# Nanobody mutations against a PadR-domain protein

The target is a bacterial transcription regulator PadR N-terminal domain-containing protein.

Target sequence: MDLLSRTEEIVLLAVYRLDGSAYGVTIRSEVQANTGINLSVGAVYVPLERLTRQGLLQTRAGEPTPERGGRSKRYYQITADGLAALQEVQRLHRAMWSNLPDPLALPEAELA

Starting nanobody, numbered sequentially: QLQLQESGPGLVKPSETLSLTCTVSGGSISDEDYGWGWIRQPPGKGLEWIGHIIPRAGPHYNPSLENRVTISVDTSKNQFSLKLSSVTAADTAVYYCARYDALDEQVTHRGQGTLVTVSS

All structures and changes in binding described here come from computation, not measurement.

## E32D

E32, in the nanobody's CDR1, just grazes target V41. The binder bearing E32D is predicted to underperform the starting design, which remains the template. Aspartate keeps the charge but loses reach, which may matter, though there is no reliable pose to check.

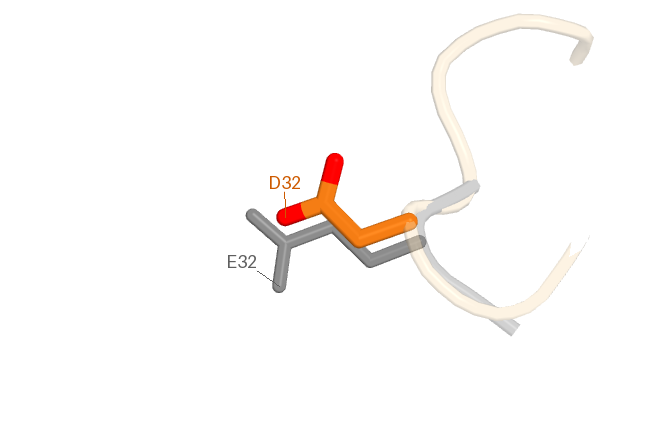
E32D, with the old side chain gray and the new one orange; target residues, blue in other close-ups, are too distant to appear. Only one of the repeated predictions is pictured each time, with dashes for its possible hydrogen bonds; only those that persist from model to model count as bonds in the text.

## Y100E

Y100, in CDR3, brushes target R68. With Y100E in place, we expect the template to be outperformed, so this design replaces it. The glutamate lightly touches target R71, while binder H52 loses its packing on R71 and binder H60 its hydrogen bond to target R74. The gain is plausibly electrostatic, since an acid now sits beside an arginine-rich loop.

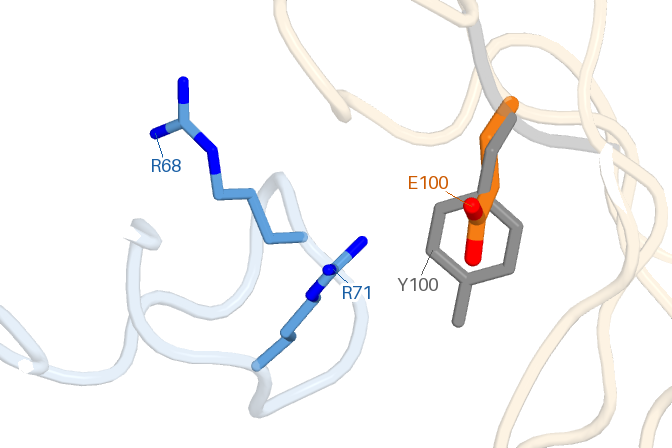
Y100E beside target R68 and R71.

## Q106D

Q106, in CDR3, lies against target E67 and R68. In the model, Q106D renders the binder less sticky. Aspartate forms a salt bridge with R68 but gives up the packing, and binder L103 loses its backbone hydrogen bond to target V25. A charge pair apparently cannot replace the glutamine's fit, and nearby E67 may repel the acid.

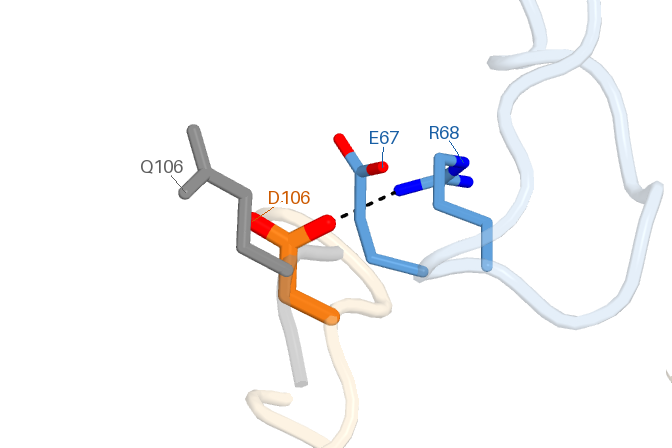
Q106D with target E67 and R68.

## L103D

L103, in CDR3, nestles among the target's helical residues G24, V25, R28, V41, V44 and Y45, bonding backbone to backbone with V25. The L103D design is predicted to fall far short of the template. It yields no trustworthy pose; burying a carboxylate in this largely nonpolar pocket is probably costly.

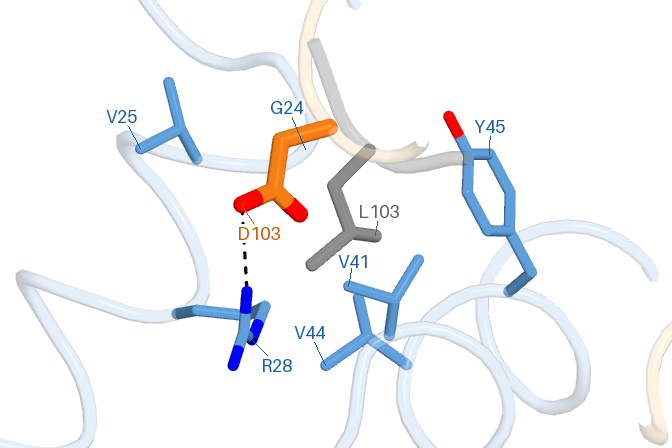
L103D among target G24, V25, R28, V41, V44 and Y45.

## L103H

Histidine now replaces the same pocket-bound leucine. If L103H goes ahead, the template is expected to be the better binder. The pocket packing disappears, leaving a backbone hydrogen bond to target R28, and contacts shift elsewhere, with binder L47 reaching target P66. The polar ring seems a poor substitute for an aliphatic side chain.

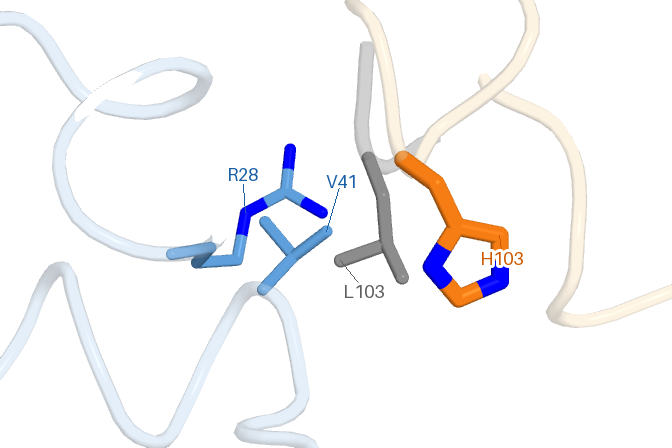
L103H near target R28 and V41, with the old binder overlaid on the new pose.

## V107H

V107, in CDR3, pairs its backbone with target E67 and rests against target R68. V107H makes the modelled binder less sticky. No dependable pose emerges, but a β-branched valine may help hold the extended conformation that this pairing needs.

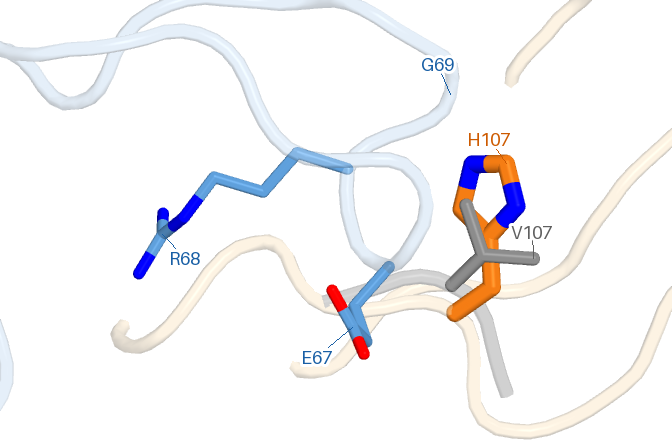
V107H with target E67, R68 and G69.

## E105Y

E105, in CDR3, lies along target R71 and forms a salt bridge with it. The binder carrying E105Y underperforms the template by a wide predicted margin. Its placement is uncertain, and the likely cost is the lost charge pair, perhaps compounded by the ring's bulk.

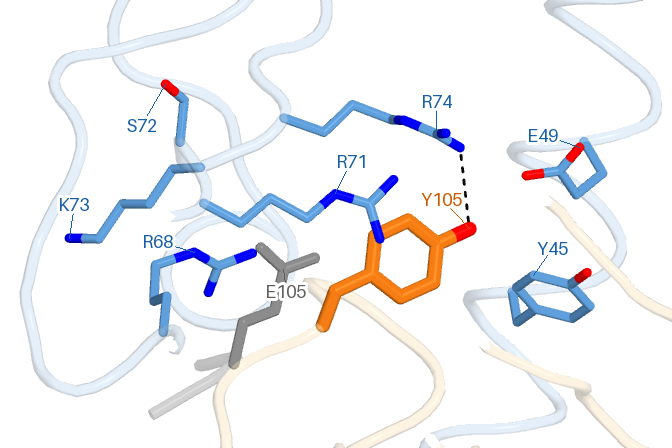
E105Y amid target residues including Y45, R68, R71 and R74.

## E32G

In the Y100E template, binder E32 contacts target V41 and hydrogen-bonds to its backbone. With E32G, the template is expected to keep the advantage. Glycine only skims V41, and binder R56 and A57 come away from target G42 and Y45, respectively. The glutamate may therefore help seat CDR2 as well.

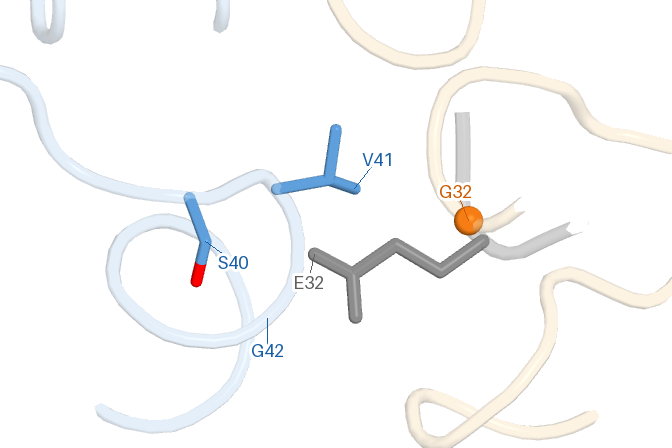
E32G beside target S40, V41 and G42.

## A57R

A57, in CDR2, sits against target Y45. A57R leaves the modelled binder about as sticky as before and is not carried forward. Arginine also lies on Y45. Elsewhere contacts are traded, with target G69 packing against binder W49 instead of I39 and L47, so gains and losses may cancel.

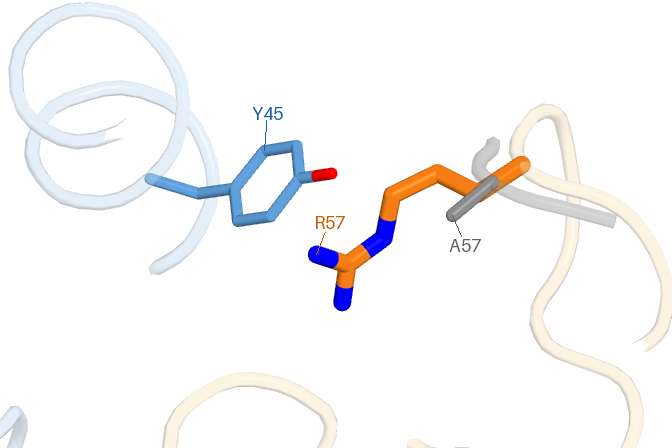
A57R at target Y45, with the old binder overlaid on the new pose.

## L103F

Binder L103, enclosed by the target's V25, V41, V44 and their neighbours, becomes phenylalanine. This design is predicted to perform far below the template, and it cannot be placed with confidence. Taken with aspartate and histidine, the result suggests that the pocket selects for size and shape as well as hydrophobicity.

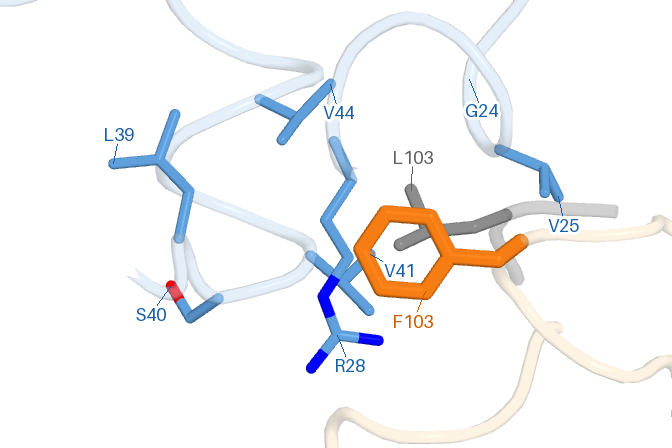
L103F among target residues including V25, R28, V41 and V44.

## E105D

E105D shortens the binder's salt-bridge partner for target R71 by one methylene. If it goes ahead, the template is expected to bind far better. There is no reliable pose, but with tyrosine also faring badly, this position appears to need both the charge and the reach of glutamate.

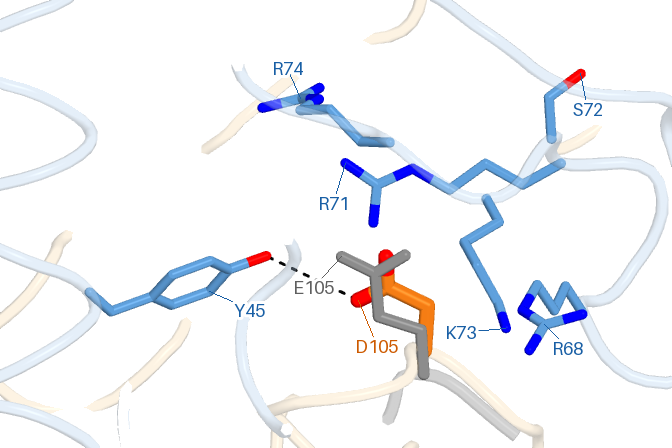
E105D with target Y45, R68 and R71 through R74.

## D104N

D104, in CDR3, touches target V25 and makes a backbone hydrogen bond to target R68. In the model, D104N makes the binder neither more nor less sticky, and the template keeps aspartate. Asparagine preserves both interactions, although some packing elsewhere is lost, so the charge here looks dispensable.

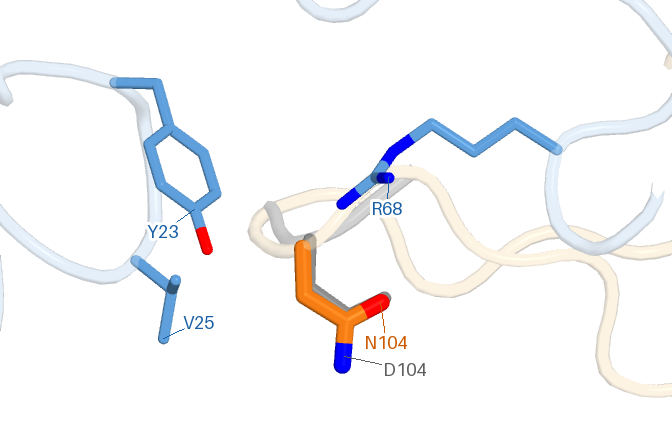
D104N with target Y23, V25 and R68.

## E32Q

Binder E32, which bonds to the backbone of target V41, becomes its neutral amide counterpart. The binder bearing E32Q is predicted to trail the template by a long way. No convincing pose results. Since glutamine has nearly the same length, the carboxylate itself seems important.

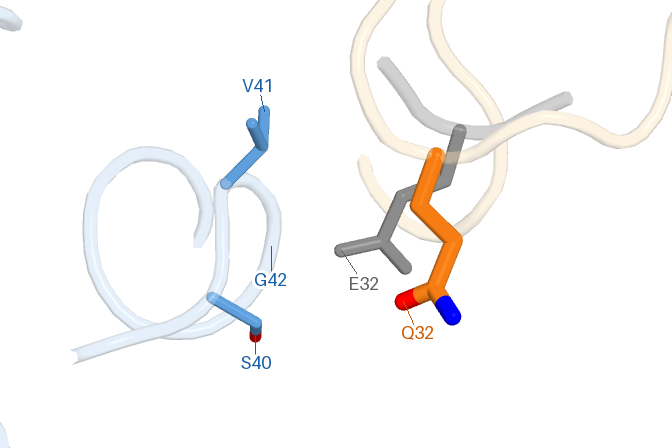
E32Q near target S40, V41 and G42.

## E32H

Histidine now replaces that glutamate beside target V41. Should E32H be made, the template is expected to remain the stronger binder. The pose is again unresolved; presumably an imidazole cannot stand in for a flexible acid, though nothing explains why it costs less than glutamine.

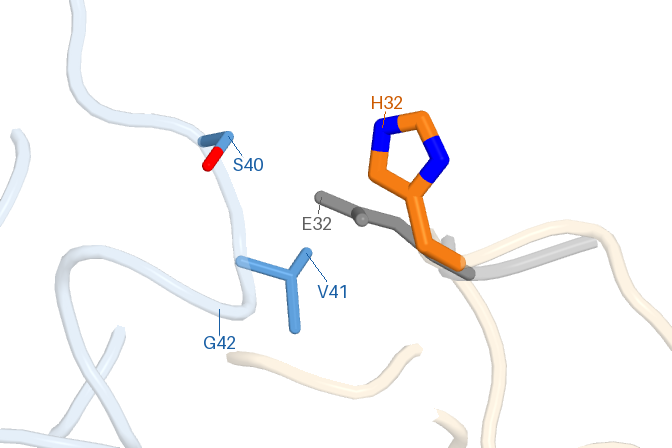
E32H near target S40, V41 and G42.

## I54M

I54, in CDR2, makes only glancing contact with target V41 and Y45. I54M renders the modelled binder stickier and joins Y100E in the template. Methionine settles against Y45, probably because its unbranched chain reaches farther. Binder R56 gains a backbone hydrogen bond to Y45, and binder E32 bonds to target S40 and the G42 backbone. These gains seem to outweigh losses in CDR3, including the backbone bond from L103 to target V25.

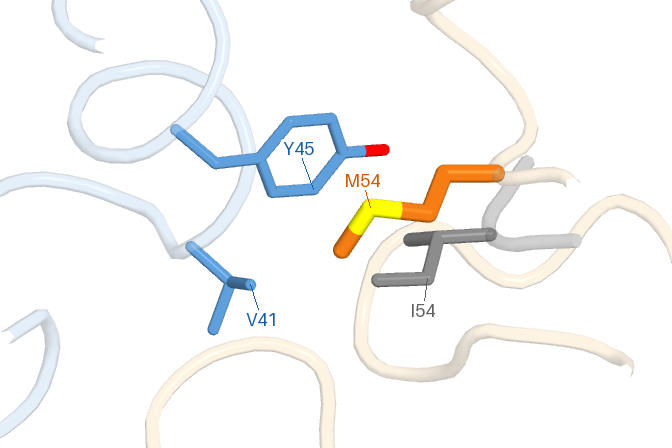
I54M with target V41 and Y45.

## R56L

R56, in CDR2, now lies across target G42, Y45 and V46, with a backbone hydrogen bond to Y45. The R56L design is predicted to outperform the template and takes its place. Leucine retains that bond and the packing on Y45 and V46, while binder E32 loses its bond to target S40. No added contact explains the gain, but leucine may be cheaper to desolvate against this nonpolar helix face.

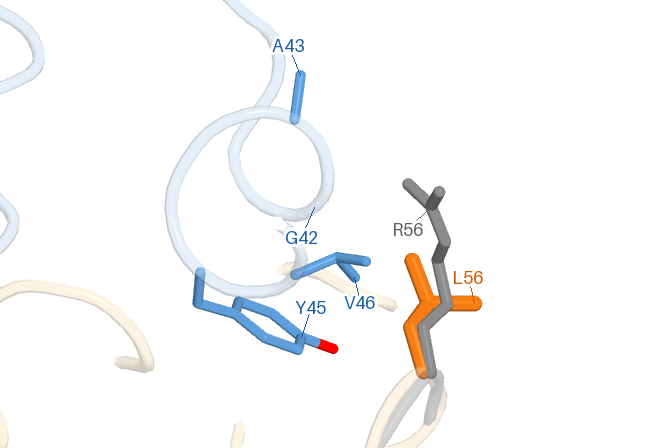
R56L with target G42, A43, Y45 and V46.

## Q106D on I54M/R56L/Y100E

Binder Q106 still rests on target E67 and R68. If Q106D is made here, the template is expected to be much the better binder. Both D106 and binder E105 form new salt bridges with R68, but the glutamine's packing is gone. As before, that packing appears to be worth more than added charge pairs.

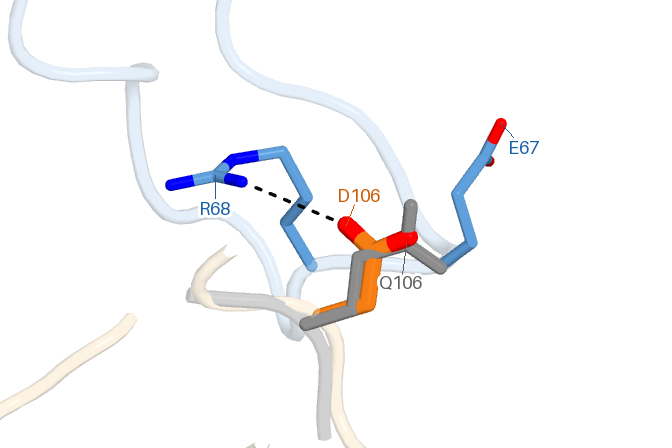
Q106D beside target E67 and R68.

## D33E

D33, in CDR1, scarcely reaches target V41. D33E leaves predicted stickiness about the same and is not retained. The longer acid packs against V41, and binder E32 regains its packing and hydrogen bond there. These contacts bring no clear benefit, perhaps because ordering flexible side chains has its own cost.

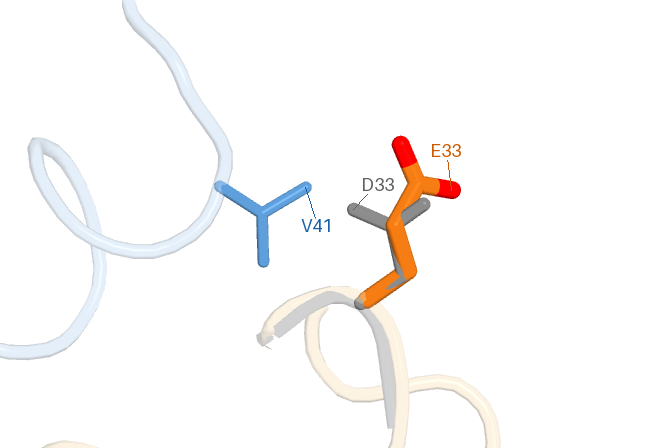
D33E beside target V41.

## E32G on I54M/R56L/Y100E

In this template, binder E32 only brushes target S40, V41, G42 and Y45. The binder bearing E32G is predicted to underperform the template. Glycine makes a backbone hydrogen bond to Y45, and binder D33 closes on V41, so the contacts do not explain the loss. Longer-range electrostatics or a floppier CDR1 could be responsible.

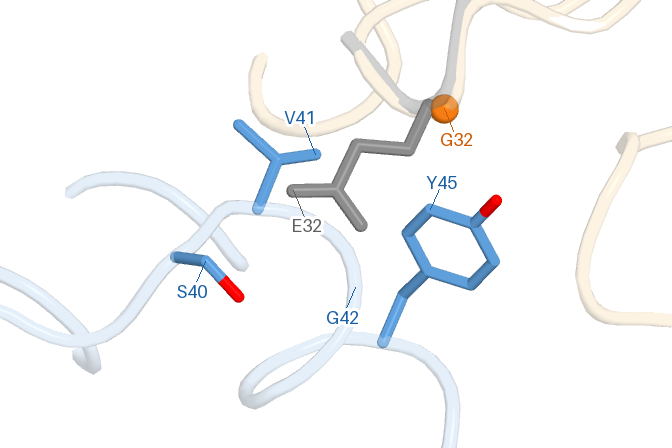
E32G with target S40, V41, G42 and Y45.

## I54M/R56L/Y100E and what the target wants

The best design carries I54M/R56L/Y100E. It is predicted to bind far better than the start, with moderate confidence in the modelled interface.

Final sequence: QLQLQESGPGLVKPSETLSLTCTVSGGSISDEDYGWGWIRQPPGKGLEWIGHIMPLAGPHYNPSLENRVTISVDTSKNQFSLKLSSVTAADTAVYYCAREDALDEQVTHRGQGTLVTVSS

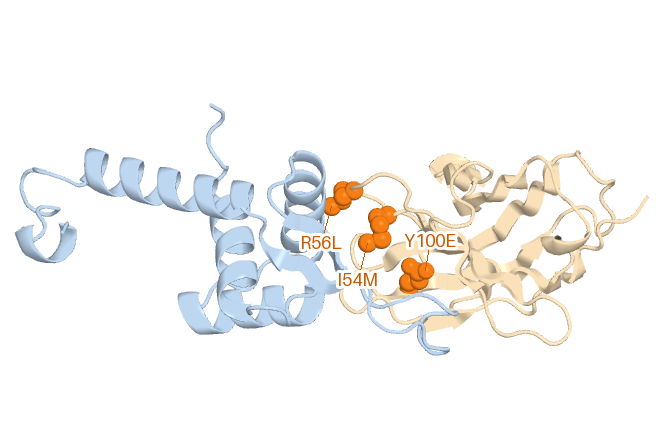
The final complex, with the target pale blue, the binder pale orange and the I54M/R56L/Y100E side chains as orange spheres.

Against the target's helices, the predictions favor well-fitted nonpolar side chains: binder L103 in the pocket lined by target V25, V41 and V44, binder M54 on target Y45, and binder L56 on target Y45 and V46. Nearby, glutamate is preferred at binder position 32 over every replacement tried, even when its contacts look slight.

Along the target's loop from E67 toward R74, they favor glutamate at binder positions 100 and 105, the latter pairing with target R71 and R74. Binder Q106 and V107 supply packing, while the backbones of binder V107 and framework W49 bond to target E67 and G69, respectively.

The binder tolerates D33E, A57R and D104N without predicted gain. The changes to avoid are an acid or a ring at 103, a shorter or uncharged side chain at 32 or 105, histidine at 107, and aspartate at 106, however attractive its salt bridge looks.